# Nanobody variants against S-adenosylmethionine decarboxylase proenzyme

Target, S-adenosylmethionine decarboxylase proenzyme from Bacillota: MRALGRHVLAEVYGCSFEILNDIKKVEEIMVKAALEAGAEIREVCFHKFSPQGVSGVVVISESHLAIHTWPELGYAAVDVFTCGERVNPWDACRYLTEKFKAADVHATEIERGVIEPPQAAAVNL

Starting nanobody and first template (both chains numbered sequentially): QVQLQESGGGLVQAGGSLRLSCAASGTSIKFADMGWYRQAPGKQREWVAGITYTEDTEYADFVKGRFTISRDNAKNTVFLQMNSLKPEDTAVYYCNRLPLRYSGRRDPWGKGTQVTVSS

In silico complex, binder last:
């Protein structure tokens, strides 16, 4: 049995307020993390909150990366979801944690789309 | 697969201008950092200018103030406007993506476009 995707959930601690509160820098780091992992980027969408914080998504051919920052806590929640074998989500995680200058990272991988194959005949829902 | 095609070179008098184009196919440059490079006979290829996907630009000192890099993502194309050309600008000009920090990934080099500046 084979999962459709790999989903890395990363807790990123001890980051600089300045970096986590800078929408341009956060987008650049996330985009380059996807590229370093071998992903093909389709779209990006990033939003700056008042008084602080950034949320965003990088849509890739193999799924997505997402982030939400709490600059006041030096913390970011990061999702790296990939499908297929070409993109390694841990390569993206390594890049972004280095560039955010994280003091510590706690990350877990979850399998997504664990689906049993249909029986010998096609199945209509 | 991925191909980069440079064009717009030619013979020009010193003080003249040329505009180079680099059309990409087989890949999108929309989120890539792109650069121009040049290689004179007997020398190594050297970086000339770069443009990030967010359109921030950087230039080698020897071209600063004379060259302008730009991009048109809808045409999947990067440009180099070259003004106040000097004989020492004579070289084959190439474009490529800037290398990634860890992987060093690049596209295959194109054939380049010859720029010849006469005095």
């Amino acid at each position: 049995m084979r999962a459709l995707g790999r989903h890395v959930l990363a807790e990123v601690y001890g980051c600089s307020f300045e970096i986590l509160n800078d929408i341009k820098k956060v987008e650049e780091i996330m985009v380059k993390a996807a590229l370093e992992a071998g992903a093909e980027i389709r779209e990006v969408c990033f939003h700056k909150f008042s008084p602080q914080g950034v949320s965003g998504v990088v849509v890739i051919s193999e799924s997505h990366l997402a982030i939400h920052t709490w600059p006041e806590l030096g913390y970011a929640a990061v999702d790296v979801f990939t499908c297929g074998e070409r993109v390694n989500p841990w390569d993206a995680c390594r890049y972004l944690t280095e560039k955010f200058k994280a003091a510590d990272v706690h990350a877990t991988e979850i399998e997504r789309g664990v689906i049993e194959p249909p029986q010998a005949a096609a199945v209509n829902l | 697969q991925v191909q980069l095609q440079e064009s717009g070179g030619g013979l020009v008098q010193a003080g003249g201008s040329l505009r180079l184009s680099c059309a990409a196919s087989g890949t999108s440059i929309k989120f890539a950092d792109m650069g121009w490079y040049r290689q004179a006979p007997g020398k190594q290829r050297e970086w000339v200018a770069g443009i990030t996907y967010t359109e921030d630009t950087e230039y080698a000192d020897f071209v600063k103030g004379r060259f302008t890099i730009s991009r048109d993502n809808a045409k999947n194309t990067v440009f180099l406007q070259m003004n106040s050309l000097k004989p020492e600008d004579t070289a084959v000009y190439y474009c490529n993506r800037l290398p990634l920090r860890y992987s060093g990934r690049r596209d295959p080099w194109g054939k380049g476009t010859q720029v010849t500046v006469s005095s």

Every structure and binding outcome here comes from computation, not from measurement.

1. R101N/S103A changes two CDR3 residues. R101 lies against target Y95, forms a salt bridge with E98 close to the like-charged K99, and hydrogen-bonds to E36 through its backbone; S103 only grazes E36. The variant is predicted to be deleterious. It cannot be placed reliably on the target, and neither mutation can be singled out.

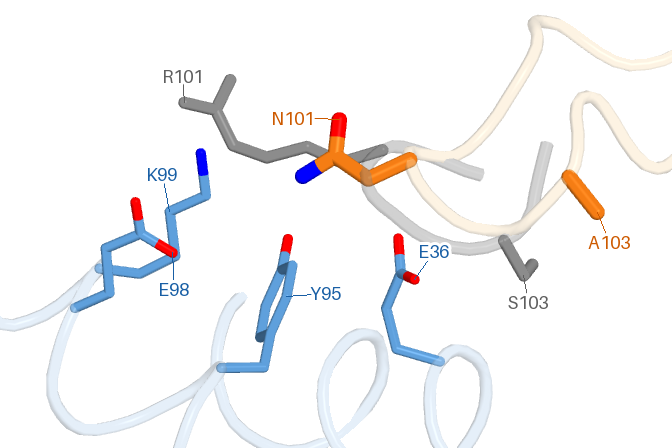
R101N/S103A near target E36, Y95, E98 and K99, with old side chains gray, new ones orange and target residues blue. Throughout, dashed lines are the polar contacts of just the one model drawn; some don't hold up in repeat predictions, and the text doesn't count them.

2. In L100H/Y102E, the original leucine rests on target L35 and E36. The tyrosine contacts E36, R94 and Y95, hydrogen-bonding to E98 and, through its backbone, to E36. The predicted effect is deleterious, with no dependable binding mode. Polar replacements may suit this surface poorly, especially a carboxylate between two target glutamates.

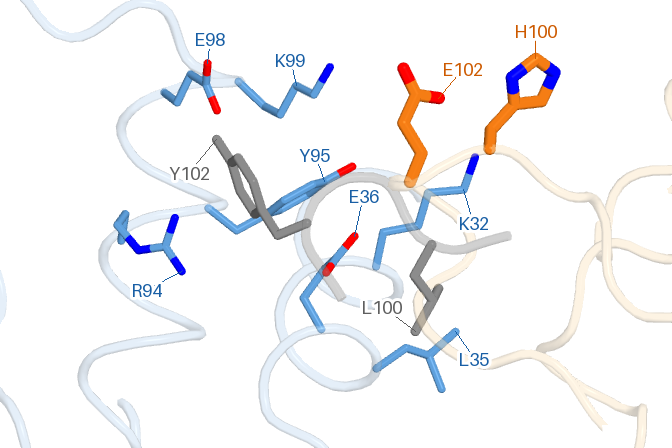
L100H/Y102E overlaid on the template's pose, near target L35, E36, R94, Y95 and E98.

3. R101G removes the side chain that reaches target Y95 and E98. This is predicted to be neutral, and the template stays. Glycine retains only the backbone bond to E36, so arginine apparently adds little overall, perhaps because repulsion from K99 offsets its salt bridge.

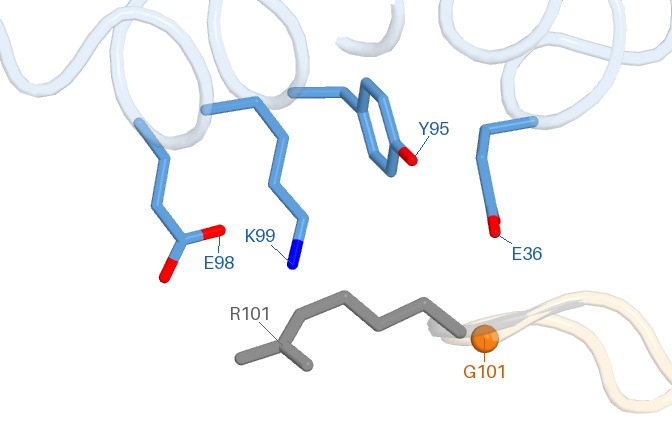
R101G beside target E36, Y95, E98 and K99.

4. F31V/Y102E replaces the CDR1 phenylalanine that covers target V31, I41, E43 and V44, along with the tyrosine on E36, R94 and Y95. Modelling marks the pair as deleterious and yields no convincing complex. Both variants containing Y102E have now fared badly, although each carries a second mutation.

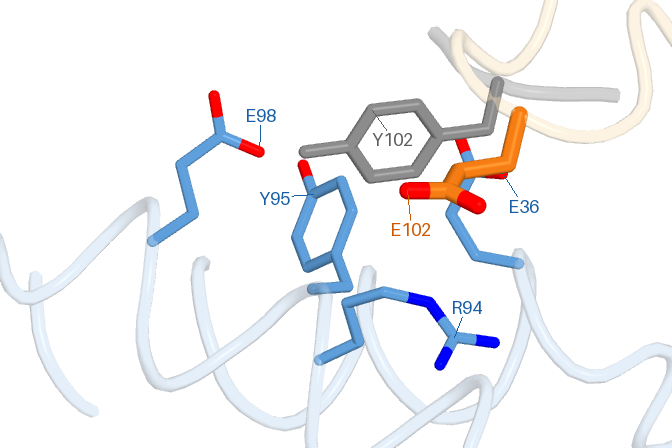
Y102E among target E36, R94, Y95 and E98.

5. Y53H/Y102F alters two tyrosines: Y53 in CDR2, which hydrogen-bonds to target E27 and touches E28 and V31, and Y102, which hydrogen-bonds to E98. The combination is predicted to be beneficial and becomes the template. H53 keeps the tyrosine's contacts and also packs against E27, while binder T52 and T54 gain hydrogen bonds to target E28, and T54 another to K24. F102 loses the E98 bond but preserves the rest, suggesting that the ring matters more than its hydroxyl.

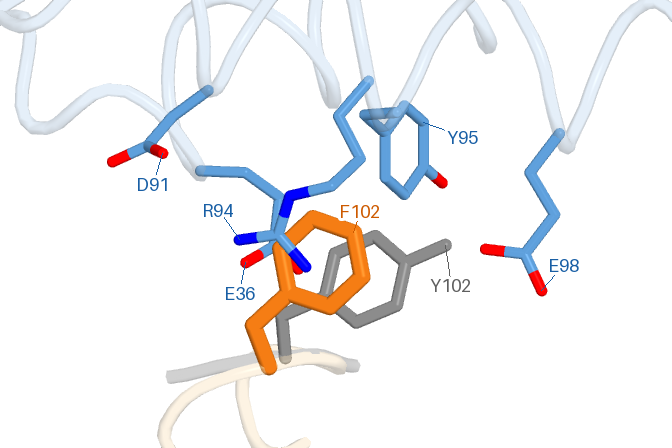
Y102F with target E36, R94, Y95 and E98.

6. F31E/L100K puts charges in place of the phenylalanine on target I41, E43 and V44 and the leucine on L35 and E36. A strongly deleterious effect is predicted, and no trustworthy pose emerges. Burying charges against these partly nonpolar patches is probably costly, and E31 could also repel target E43.

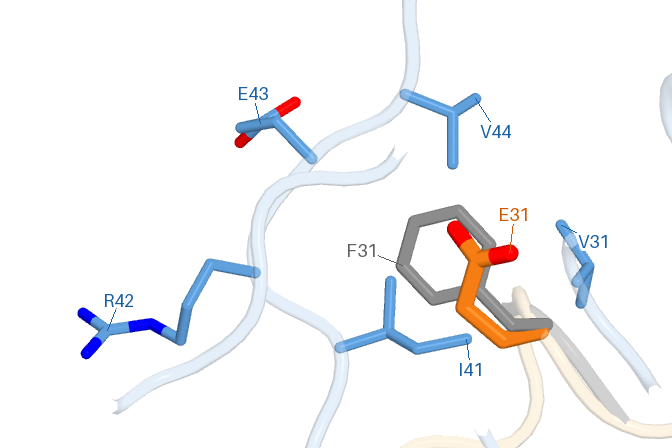
F31E overlaid on the template's pose, near target V31, I41, E43 and V44.

7. T54N/R101L exchanges the threonine touching target K24, E27 and E28, with hydrogen bonds to K24 and E28, and the arginine on Y95 and E98. It is predicted to be strongly deleterious, leaving no credible pose. Since glycine is tolerated at 101, losing arginine is an unlikely explanation; either incoming residue may fit badly.

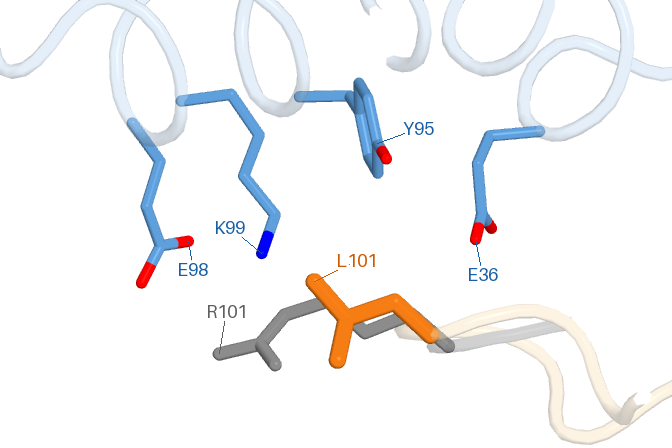
R101L near target E36, Y95, E98 and K99.

8. R101E reverses the charge of the residue paired with target E98 and close to K99. The prediction is beneficial, and this is the new template. E101 keeps the backbone bond to E36 and forms a salt bridge with K99, plausibly turning repulsion into attraction. Binder F102 now also touches target E98, and binder S103 hydrogen-bonds to E36 through both backbone and side chain, although T52 and T54 in CDR2 each lose a hydrogen bond.

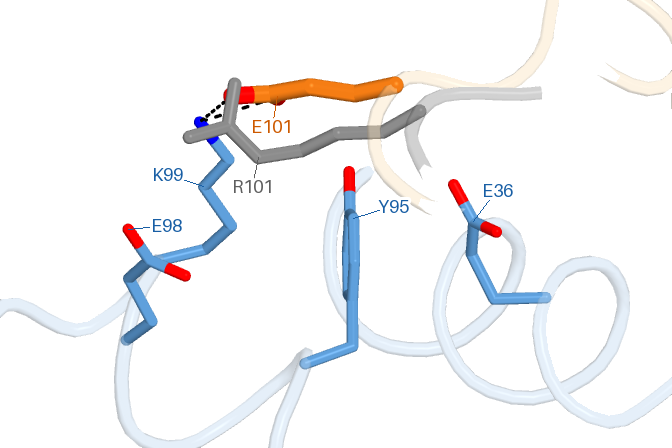
R101E beside target E36, Y95, E98 and K99.

9. With D33Y/F102L, the mutated residues are the CDR1 aspartate that bridges to target K32 and the ring lying on E36, Y95 and E98. The variant is predicted to be deleterious. Y33 finds no lasting partner, L102 contacts only E36, and binder S103 loses its bonds to E36. Binder E101 picks up target K32, but this apparently cannot make up for the losses.

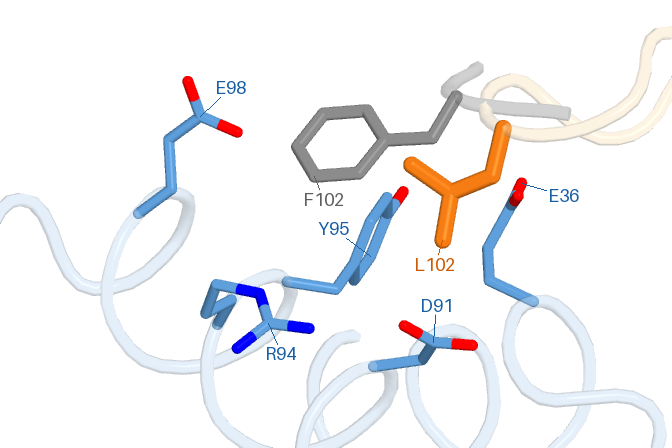
F102L with target E36, R94, Y95 and E98.

10. D107G removes a CDR3 side chain that has no stable contact with the target. The computed effect is neutral, so it is not carried forward. Glycine makes no contact either, consistent with a position outside the interface.

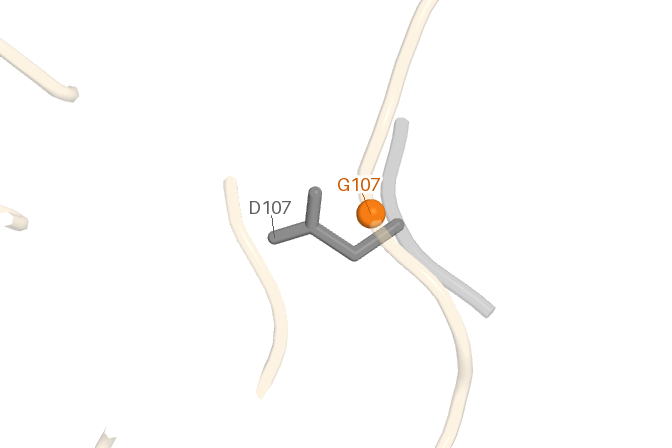
D107G, with no target residue near enough to draw.

11. H53Y/E58D restores tyrosine where histidine contacts target E27, E28 and V31, and shortens a CDR2 glutamate with no regular partner. Predicted to be beneficial, the pair is carried forward. Y53 hydrogen-bonds to E27 and rests on E28 and V31, D58 stays free, and binder F31 and T54 lose some contacts. The contacts do not explain the gain, though it suggests that histidine was not essential to the benefit in variant 5.

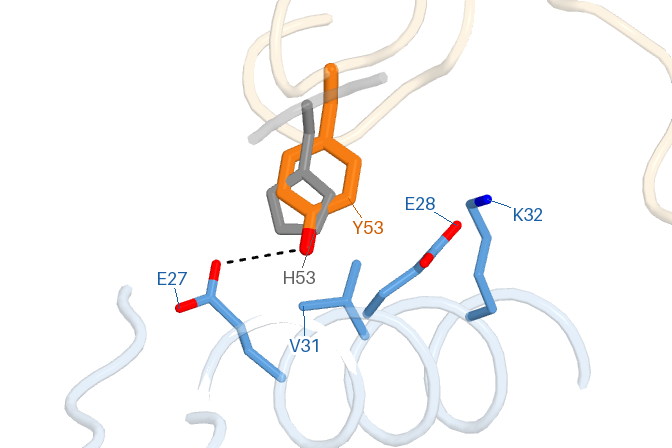
H53Y against target E27, E28, V31 and K32.

12. A32I/E55G changes a CDR1 and a CDR2 position, neither in sustained contact with the target. This variant is predicted to be beneficial and takes over as the template. I32 now reaches target L35, which binder L100 also touches, while G55 makes no contact. Extra hydrophobic burial is a plausible cause, but removing a negative charge from the loop facing target E27 and E28 may also help.

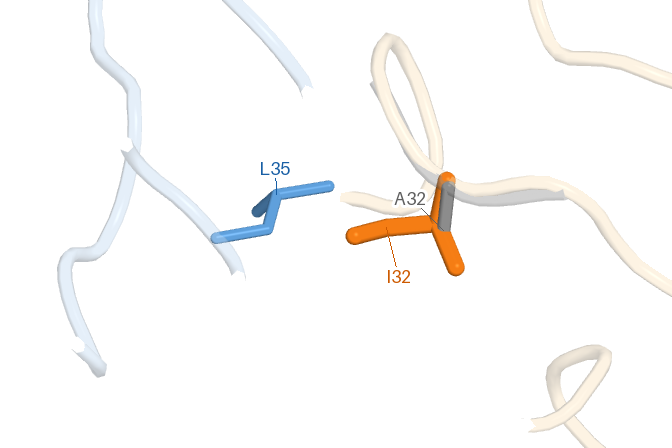
A32I next to target L35.

13. L100M swaps the branched side chain on target L35 and E36 for a longer, unbranched one. The predicted result is deleterious. Methionine touches the same residues, and binder E101 even gains a hydrogen bond to target Y95, so the contacts give no clear reason. Leucine may simply fit better, with less flexibility to lose.

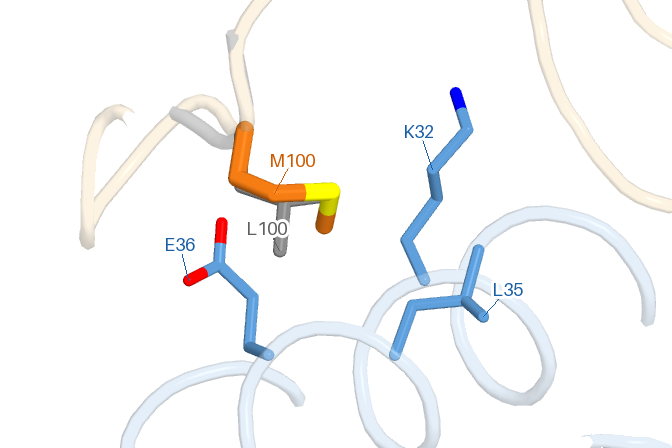
L100M near target K32, L35 and E36.

14. F102K/S103R replaces the ring spanning target E36, R94, Y95 and E98, and the serine doubly hydrogen-bonded to E36. Together they are predicted to be deleterious. K102 forms a salt bridge with E98 but loses R94; R103 lies along E36 and G38 without the side-chain hydrogen bond. Both backbone bonds survive, so the cost probably lies in losing the ring, the hydroxyl or both.

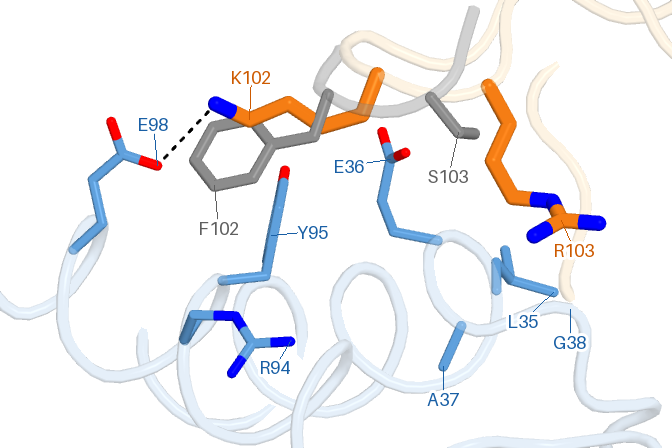
F102K/S103R near target E36, G38, R94, Y95 and E98.

15. D33A/D58F removes two aspartates, the first paired with target K32 and the second without a persistent contact. The calculation predicts a strongly deleterious effect and gives no reliable placement. Losing the salt bridge is the obvious suspect, though F58 may contribute.

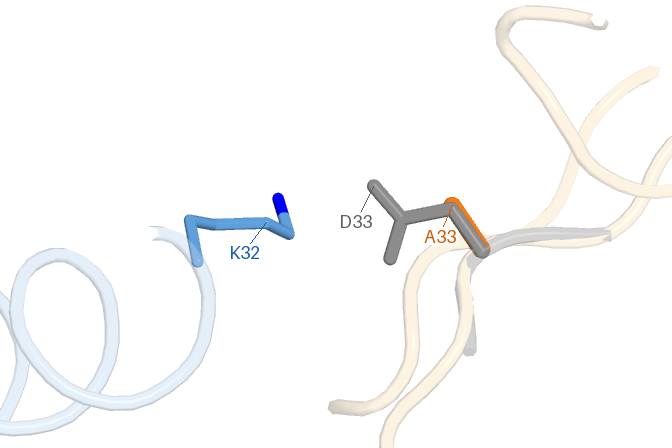
D33A overlaid on the template's pose, beside target K32.

16. F31Y/F102L adds a hydroxyl to the ring on target I41, E43 and V44, and replaces the ring on E36, R94, Y95 and E98. This is predicted to be deleterious. Y31 no longer touches E43, and L102 loses R94 and E98. As in variant 9, leucine covers less of the target, although Y31 may share responsibility.

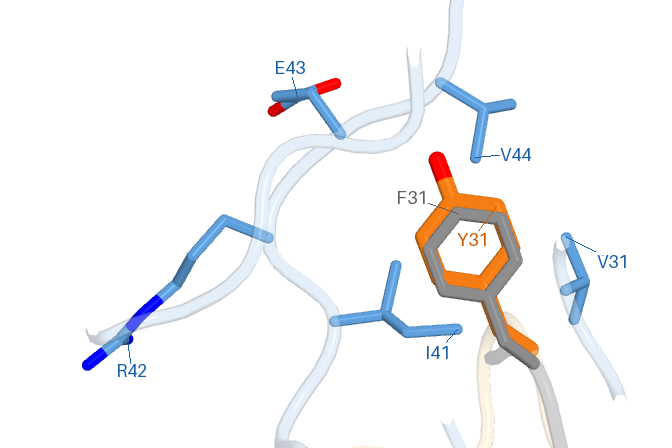
F31Y with target V31, I41, E43 and V44.

17. D33T/R105E changes the partner of target K32 and a CDR3 arginine that just brushes L35 and G38. The predicted outcome is strongly deleterious. Neither new residue holds a contact, binder I32 leaves target L35, and binder S103 loses its bonds to E36. The missing salt bridge, or a new negative charge near E36, may unsettle both loops.

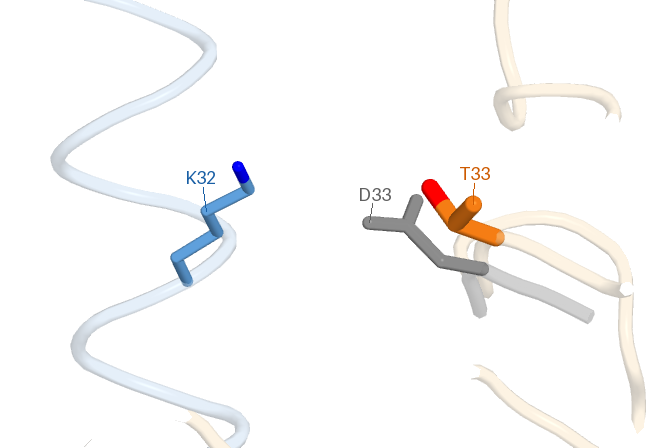
D33T beside target K32.

The best design overall is variant 12, which carries A32I/E55G/E58D/R101E/Y102F. It has a confidently modelled interface and is predicted to bind far better than the starting nanobody.

Final sequence: QVQLQESGGGLVQAGGSLRLSCAASGTSIKFIDMGWYRQAPGKQREWVAGITYTGDTDYADFVKGRFTISRDNAKNTVFLQMNSLKPEDTAVYYCNRLPLEFSGRRDPWGKGTQVTVSS

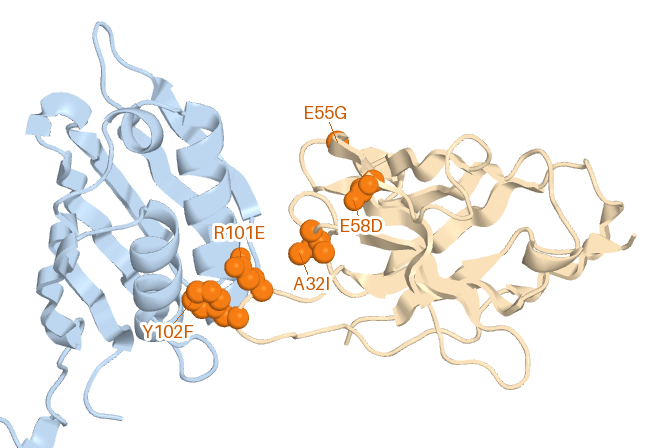
The final complex, with the target pale blue, the binder pale orange and side chains that differ from the start as orange spheres.

For this target, the predictions favor hydrophobic and aromatic side chains bordered by well-placed charges. In the binder, that means phenylalanine at 31 on the target's I41–V44 stretch, isoleucine at 32 and leucine at 100 around target L35, and an aromatic ring at 102 across target E36, R94, Y95 and E98. Binder Y53 serves target E27, E28 and V31. Acidic residues at binder 33 and 101 pair with target K32 and K99, while the backbone of binder 101–103 and the S103 hydroxyl hold target E36.

The predictions disfavor methionine at binder 100. They also argue against losing D33, shrinking the rings at 31 or 102, or placing charges at 31, 100 or 102, although that evidence comes from paired mutations.